Target, a bacterial creatininase family protein: MSIVKYEEMKPVEINEMLSTCPIAYLVWGAHEWHGVHNPVGLDALKAYYMTMELCKATGGVVLPPVYCGYQTMKPWQGFRHTFEFSRELVRQYLYEHLENLYEEGFRVIIVVMGHYGDKHVEAIKSGVADFKEKHDYPEVMAIADYEPASWINIRGGDHAGKNETSLMMHFRPDLVELSLLPDGKLDSKYQGCTEDAKEATPEHGTMLAEVFVKQAAPRIKELLQKTMAAWPTQISQGN

Starting minibinder: SRVEQLIEDIEELVEDVKKFKEELEKGDKFKIEFAWVMAVAQVNLVKESVEKIEEDIENGELDDEDN

Predicted starting complex, target first:
């Protein structure tokens, strides 16, 4: 599987992918303060790169990441360089993505969340629930990108601390600069990041990314097999 | 089949544990931990494969050709 970015595919490539492996990955993050040492797009960037690796293992396609977060650092403590969107906008925008992917003929949709505010996650899952009430397929699974690690008791989530910073160092070391953090013990209320950020290494990020793929890929393959058995694609005959 | 998948998962676990043993002999602390994490991840996949077989047995749906 050589091309995995939906927006780079021509119609014939999309039709072939739908006939063989109709999985769509929708990546959802935010623009949000992640300490002085990380880019504001961290949530979407890390989730996107992790999802690209997952897609290589399962097949399917990845859509462009969405930068649309609710319950961010902005209303919490007023951190700058952060965009806050309403709950209803997030829910509706996700819902309409699902409707379009349904109309395209996908059988599995995986929503990979890089932003983890509890109410943001609730808004995403509410949109999924609304979609499922109207449709018998596709199967839709919404997961935070740290969840597969948590299935084996590895903490994969934080806010720009050791874990998220390590993932960024693994995928985009050019976007991370630990030296911008102050000397000494960090104060999360001032820095806007988890206090263990200086412990980040690219090797820890590699481990987290590999755990994500190893744990998530079999579940998604199982979901596809079940969905295709119940709802085979009709597009392979009409395309 | 599900039983064939379980066998494959167990075979991969054996390889992960062998890798862990090799890293223990080399003594690189991070590589030892990484190899252990990958073995633990594989244990979870074996557990899930067993659970799927148990569900099929409980539901009267076990079929070694389809799983």

The site was a mostly helical patch of the target, running from Thr201 to Lys226 and taking in nearby Ile152 and Ile154. It mixed nonpolar residues, such as Met207 and Pro218, with charged ones, such as Glu203, Glu210, Lys214, Arg219 and Glu222. The binder lay against it mainly through its second helix. Below, residues numbered up to 67 are the binder's, and all higher numbers are the target's.

All structures and effects here were computed rather than measured, by modelling each complex and comparing the predicted interfaces. Each variant was judged against the parent, meaning the best design up to that point.

The first step was Asp64Glu, at a binder loop position with no steady target contact. Predicted binding stayed about the same. The longer glutamate did not engage the target either, and the parent was kept.

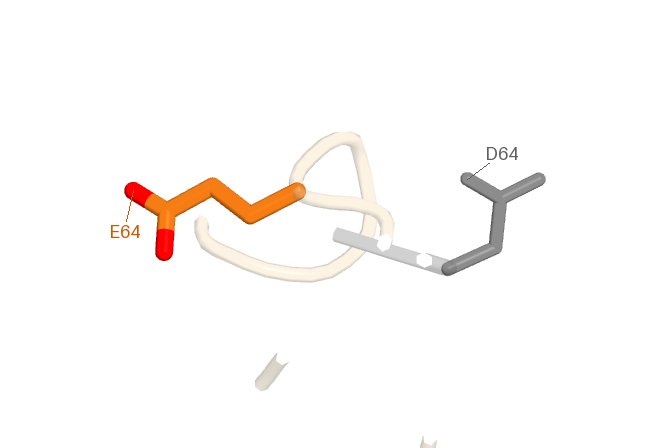
Asp64Glu, with the old binder laid onto the new pose and no target residue near enough to draw; close-ups show old side chains in gray, new ones in orange and target residues in blue. Throughout, dashed lines are the polar contacts of just the one model drawn; the text goes by what most predictions agree on, which may be fewer bonds.

Next came Phe30Glu/Phe34His/Glu48Tyr, all on helix 2. Phe30 had rested against Glu203 and His204, Phe34 against Thr206, Met207 and Glu210, and Glu48 had formed a salt bridge with Arg219. The modelled interaction got stronger, and this became the parent. Glu30 hydrogen-bonded to Thr201, while His34 kept the packing against Thr206 and Met207 and added hydrogen bonds to Glu203 and Glu210. Tyr48 lay against Arg219, and the binder's Lys52 lost its salt bridge with Glu222. A ring that can donate hydrogen bonds plausibly suited that acidic patch better than phenylalanine, though the gain belonged to the changes together.

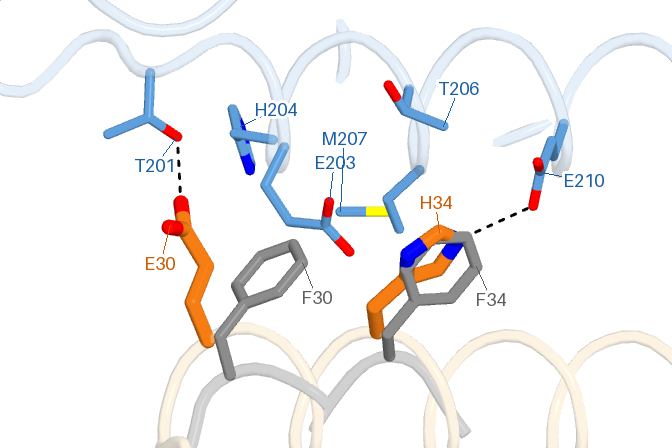
Phe34His and Phe30Glu, with target Thr201, Glu203, His204, Thr206, Met207 and Glu210.

Glu30Phe/Ala41Phe/Tyr48Leu altered the residues touching Thr201, Gln215 and Arg219 respectively, with Ala41 bonding through its backbone. By the model, this variant was far less likely to bind, and it had no reliable pose. Phenylalanine at 30 had been accommodated in the starting design, so crowding at 41 or loss of the tyrosine seemed likelier causes.

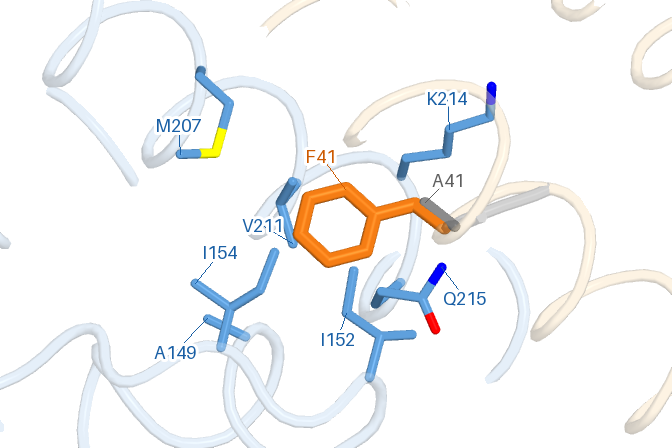
Ala41Phe laid onto the parent's pose, near target Ile152, Val211, Lys214 and Gln215.

In Val37Ala/Met38Glu/Asn44Gln, the old valine had contacted Ile154 and Met207, the methionine Glu210 and Lys214, and the asparagine Ile152 and Gln215. Predicted binding was much weaker, with no dependable placement on the target. Alanine probably gave up hydrophobic contact, and glutamate would have brought a like charge near Glu210, but these effects were not separated.

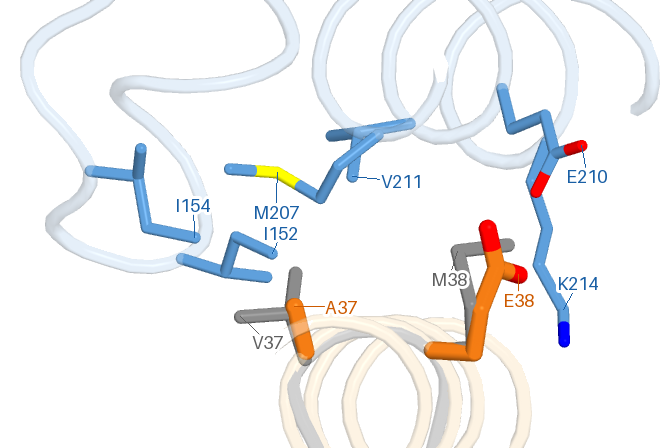
Met38Glu and Val37Ala laid onto the parent's pose, with target Ile154, Met207, Glu210 and Lys214.

The following step was Arg2Pro/Glu12Gln/Gln42Phe. Arg2 had been paired with Glu222, Glu12 only grazed Lys214 in this parent, and Gln42 hydrogen-bonded to that lysine. The set was predicted to be strongly deleterious, and the model could not settle on a complex. Proline cannot form the salt bridge, nor phenylalanine the side-chain hydrogen bond, so either loss may have contributed.

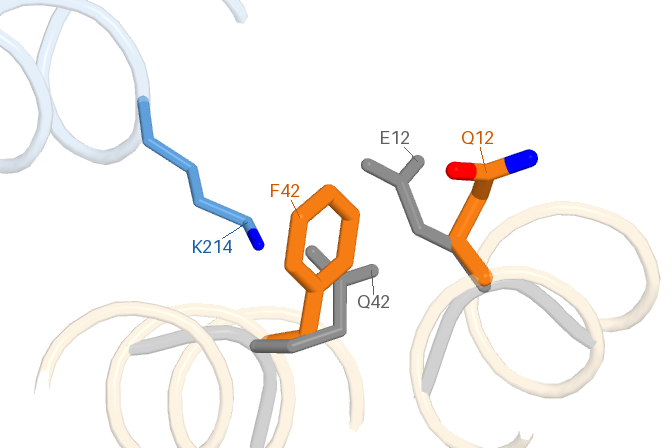
Gln42Phe and Glu12Gln laid onto the parent's pose, beside target Lys214.

Met38Gln/Ala41Arg/Lys52Asn replaced the methionine lying across Glu210 and Lys214, the alanine next to Gln215 and the lysine resting on Glu222. It was expected to hurt badly, and no convincing pose emerged. One possible reason was that arginine put both bulk and positive charge close to Lys214.

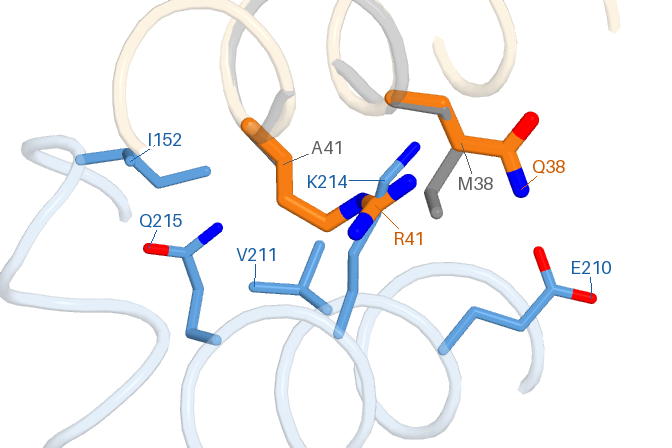
Ala41Arg and Met38Gln laid onto the parent's pose, with target Glu210, Val211, Lys214 and Gln215.

Then came Glu30Gln/Met38Val/Leu45Gly. Besides the Thr201 bond of Glu30 and the packing of Met38, this involved Leu45, which covered Lys214, Gln215 and Pro218. The modelled interaction got weaker. Val38 still reached Glu210 and Lys214, but Gln30 and Gly45 only brushed their neighbours, and His34 lost its hydrogen bond to Glu210. New contacts elsewhere, including Ala41 against Val211, did not compensate. Glycine was a reasonable suspect, since it both removes packing and tends to destabilize helices.

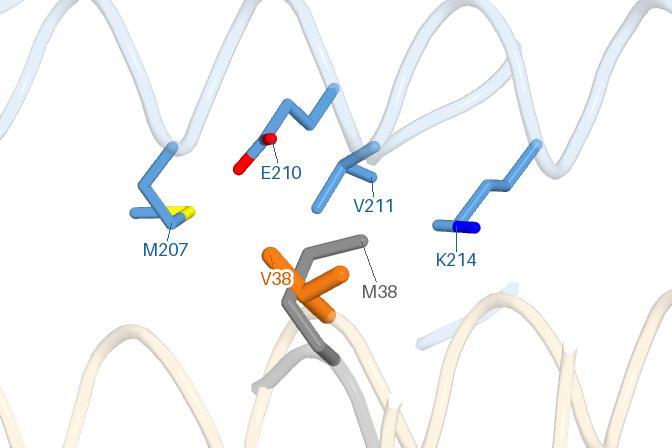
Met38Val, with target Met207, Glu210, Val211 and Lys214.

Met38Trp changed only the residue between Glu210 and Lys214. Predicted binding fell sharply, and the binder's position became uncertain. A broad, rigid indole probably could not fit where flexible methionine had, and where the smaller valine had at least allowed docking.

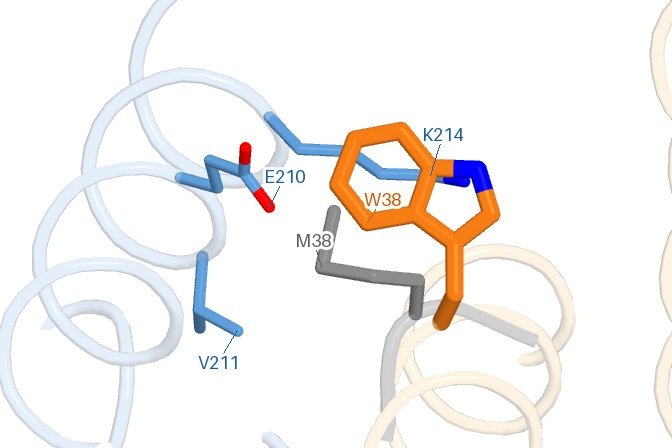
Met38Trp, with target Glu210, Val211 and Lys214.

Glu30Ser addressed the glutamate that bonded to Thr201 and leaned on Glu203. It was predicted to be neutral, so the parent stayed. Serine made no bond to Thr201 and scarcely reached Glu203. This suggested that the glutamate's contacts were dispensable, and that the earlier gain had come from removing Phe30 or from positions 34 and 48.

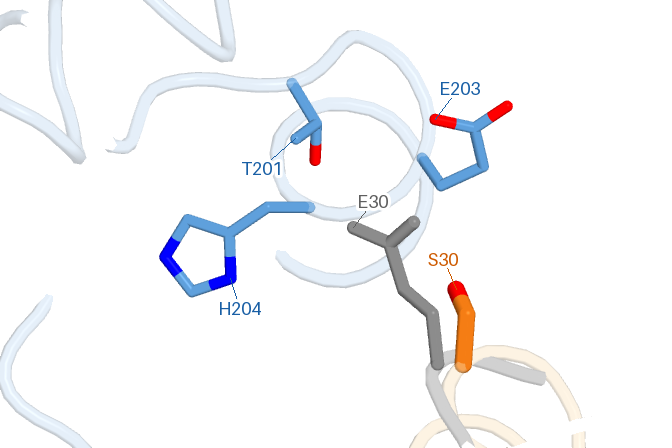
Glu30Ser, with target Thr201, Glu203 and His204.

Val37Asp swapped the side chain nestled against Ile154 and Met207. The model made this variant much less likely to bind and found no trustworthy pose. Burying a carboxylate against nonpolar groups is costly, and both this and the earlier alanine variant were consistent with a need for hydrophobic bulk here.

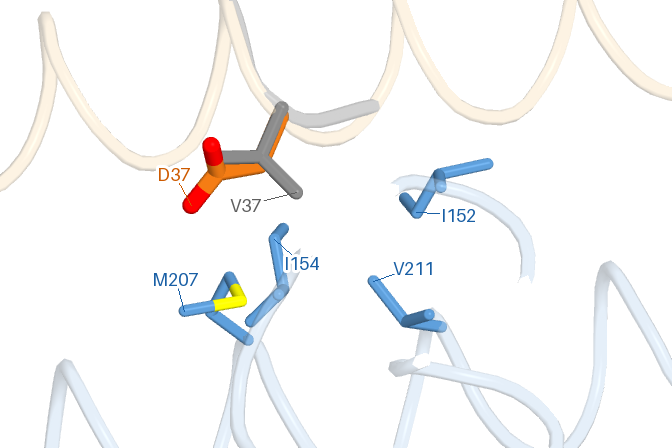
Val37Asp laid onto the parent's pose, with target Ile152, Ile154, Met207 and Val211.

With Leu45Trp, the change fell on the leucine contacting Lys214, Gln215 and Pro218. The modelled interaction became far weaker, leaving no well-defined complex. Tryptophan was probably too large. Together with the glycine variant, this pointed to a medium-sized side chain.

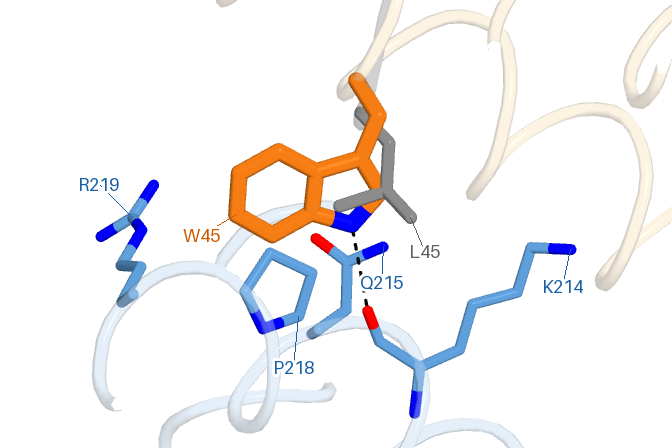
Leu45Trp, with target Lys214, Gln215, Pro218 and Arg219.

Ala41Tyr/Gln42Glu/Tyr48Trp involved the backbone bond to Gln215, the hydrogen bond to Lys214 and the packing on Arg219. A large loss of binding was predicted, without a credible pose. Every large replacement for Ala41 had now fared this way, suggesting little room there, although none was tested alone.

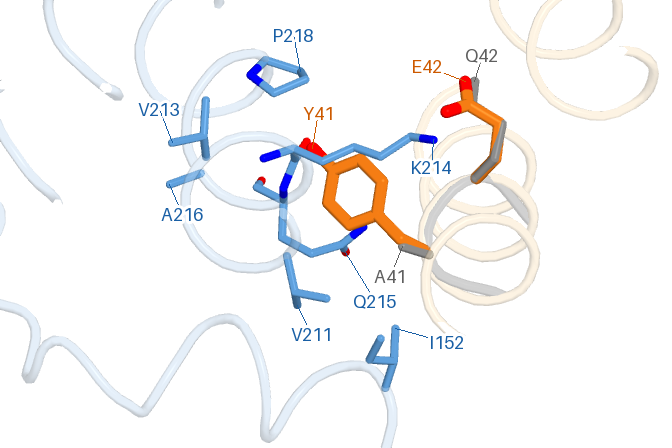
Ala41Tyr and Gln42Glu laid onto the parent's pose, near target Ile152, Val211, Lys214 and Gln215.

Glu33Tyr changed a helix 2 residue that had no steady contact with the target. Predicted binding was much stronger, and the variant became the parent. Tyr33 touched Ile154 and Met207 only lightly, too little to explain the size of the gain. It may have extended the nonpolar surface around Val37, or removed an unfavourable charge near an acidic part of the target.

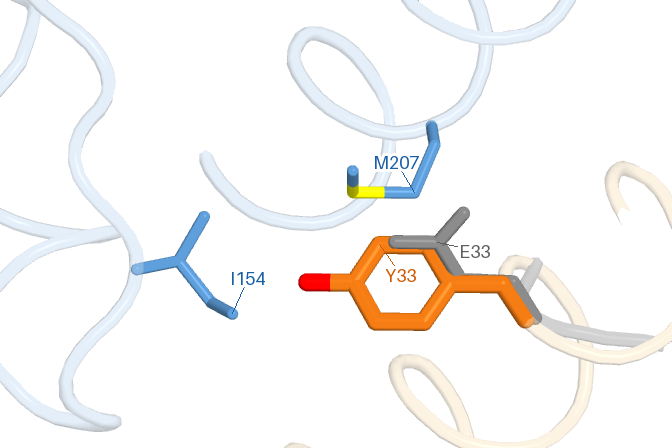
Glu33Tyr, with target Ile154 and Met207.

In Arg2Glu/Lys52Arg/Asn67Met, Arg2 had been salt-bridged to Glu222, Lys52 had packed against it, and Asn67 had made no lasting contact. The combination was expected to hurt greatly. Arg52 kept the packing, Met67 stayed clear, and Tyr48 even gained a hydrogen bond to Glu222. However, Glu2 now sat close to that same glutamate, so turning attraction into repulsion was the likeliest cause.

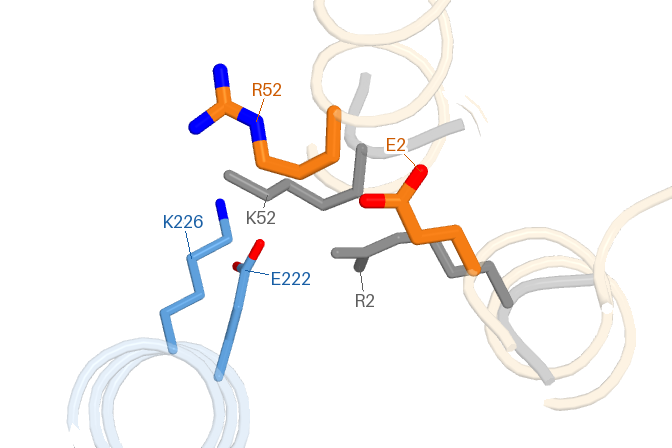
Lys52Arg and Arg2Glu, with target Glu222 and Lys226.

Asp16Glu/Glu54Gln/Asn67Leu combined a change at the helix 1 aspartate paired with Lys214 and changes at positions with no steady target contact. It was predicted to be beneficial and was carried forward. Glu16 kept the salt bridge, Gln54 and Leu67 remained off the target, and Lys52 regained its salt bridge with Glu222. Longer reach at 16 or reduced negative charge may have helped, but no change was isolated.

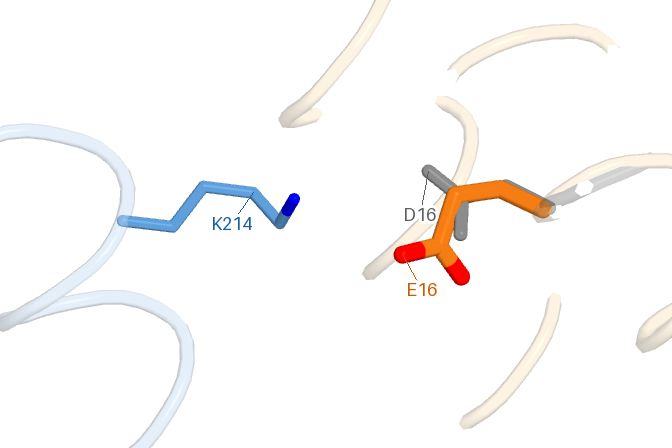
Asp16Glu, beside target Lys214.

That variant was the best overall, with a confidently modelled interface and far stronger predicted binding than the start. It carried Asp16Glu/Phe30Glu/Glu33Tyr/Phe34His/Glu48Tyr/Glu54Gln/Asn67Leu.

Final sequence: SRVEQLIEDIEELVEEVKKFKEELEKGDKEKIYHAWVMAVAQVNLVKYSVEKIQEDIENGELDDEDL

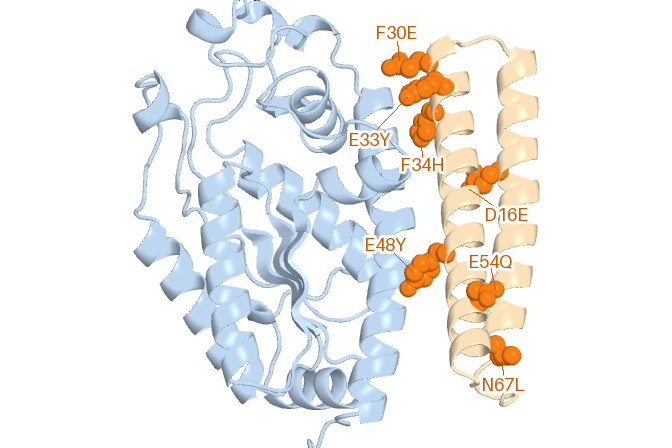
The final complex, with the target in pale blue, the binder in pale orange and side chains that differ from the start as orange spheres.

For this target, the predictions favoured a helix with a compact, nonpolar centre: Val37 against Ile154 and Met207, flexible Met38 across Glu210 and Lys214, small Ala41, and medium-sized Leu45 by Pro218. Tyrosine at 33 gave the clearest gain from a single change. Around that centre, the preferred designs had His34 bonding to Glu203 and Glu210, Gln42 to Lys214 and Asn44 to Gln215, with Tyr48 against Arg219. They also matched charges, with an acid at 16 for Lys214, Lys31 for Glu203, and Arg2 and Lys52 for Glu222. Position 30 accepted serine as readily as glutamate.

The predictions argued most directly against aspartate at 37 and tryptophan at 38 or 45. On the less certain evidence of combined changes, they also disfavoured large residues at 41, glycine at 45 and an acid at 2 facing Glu222.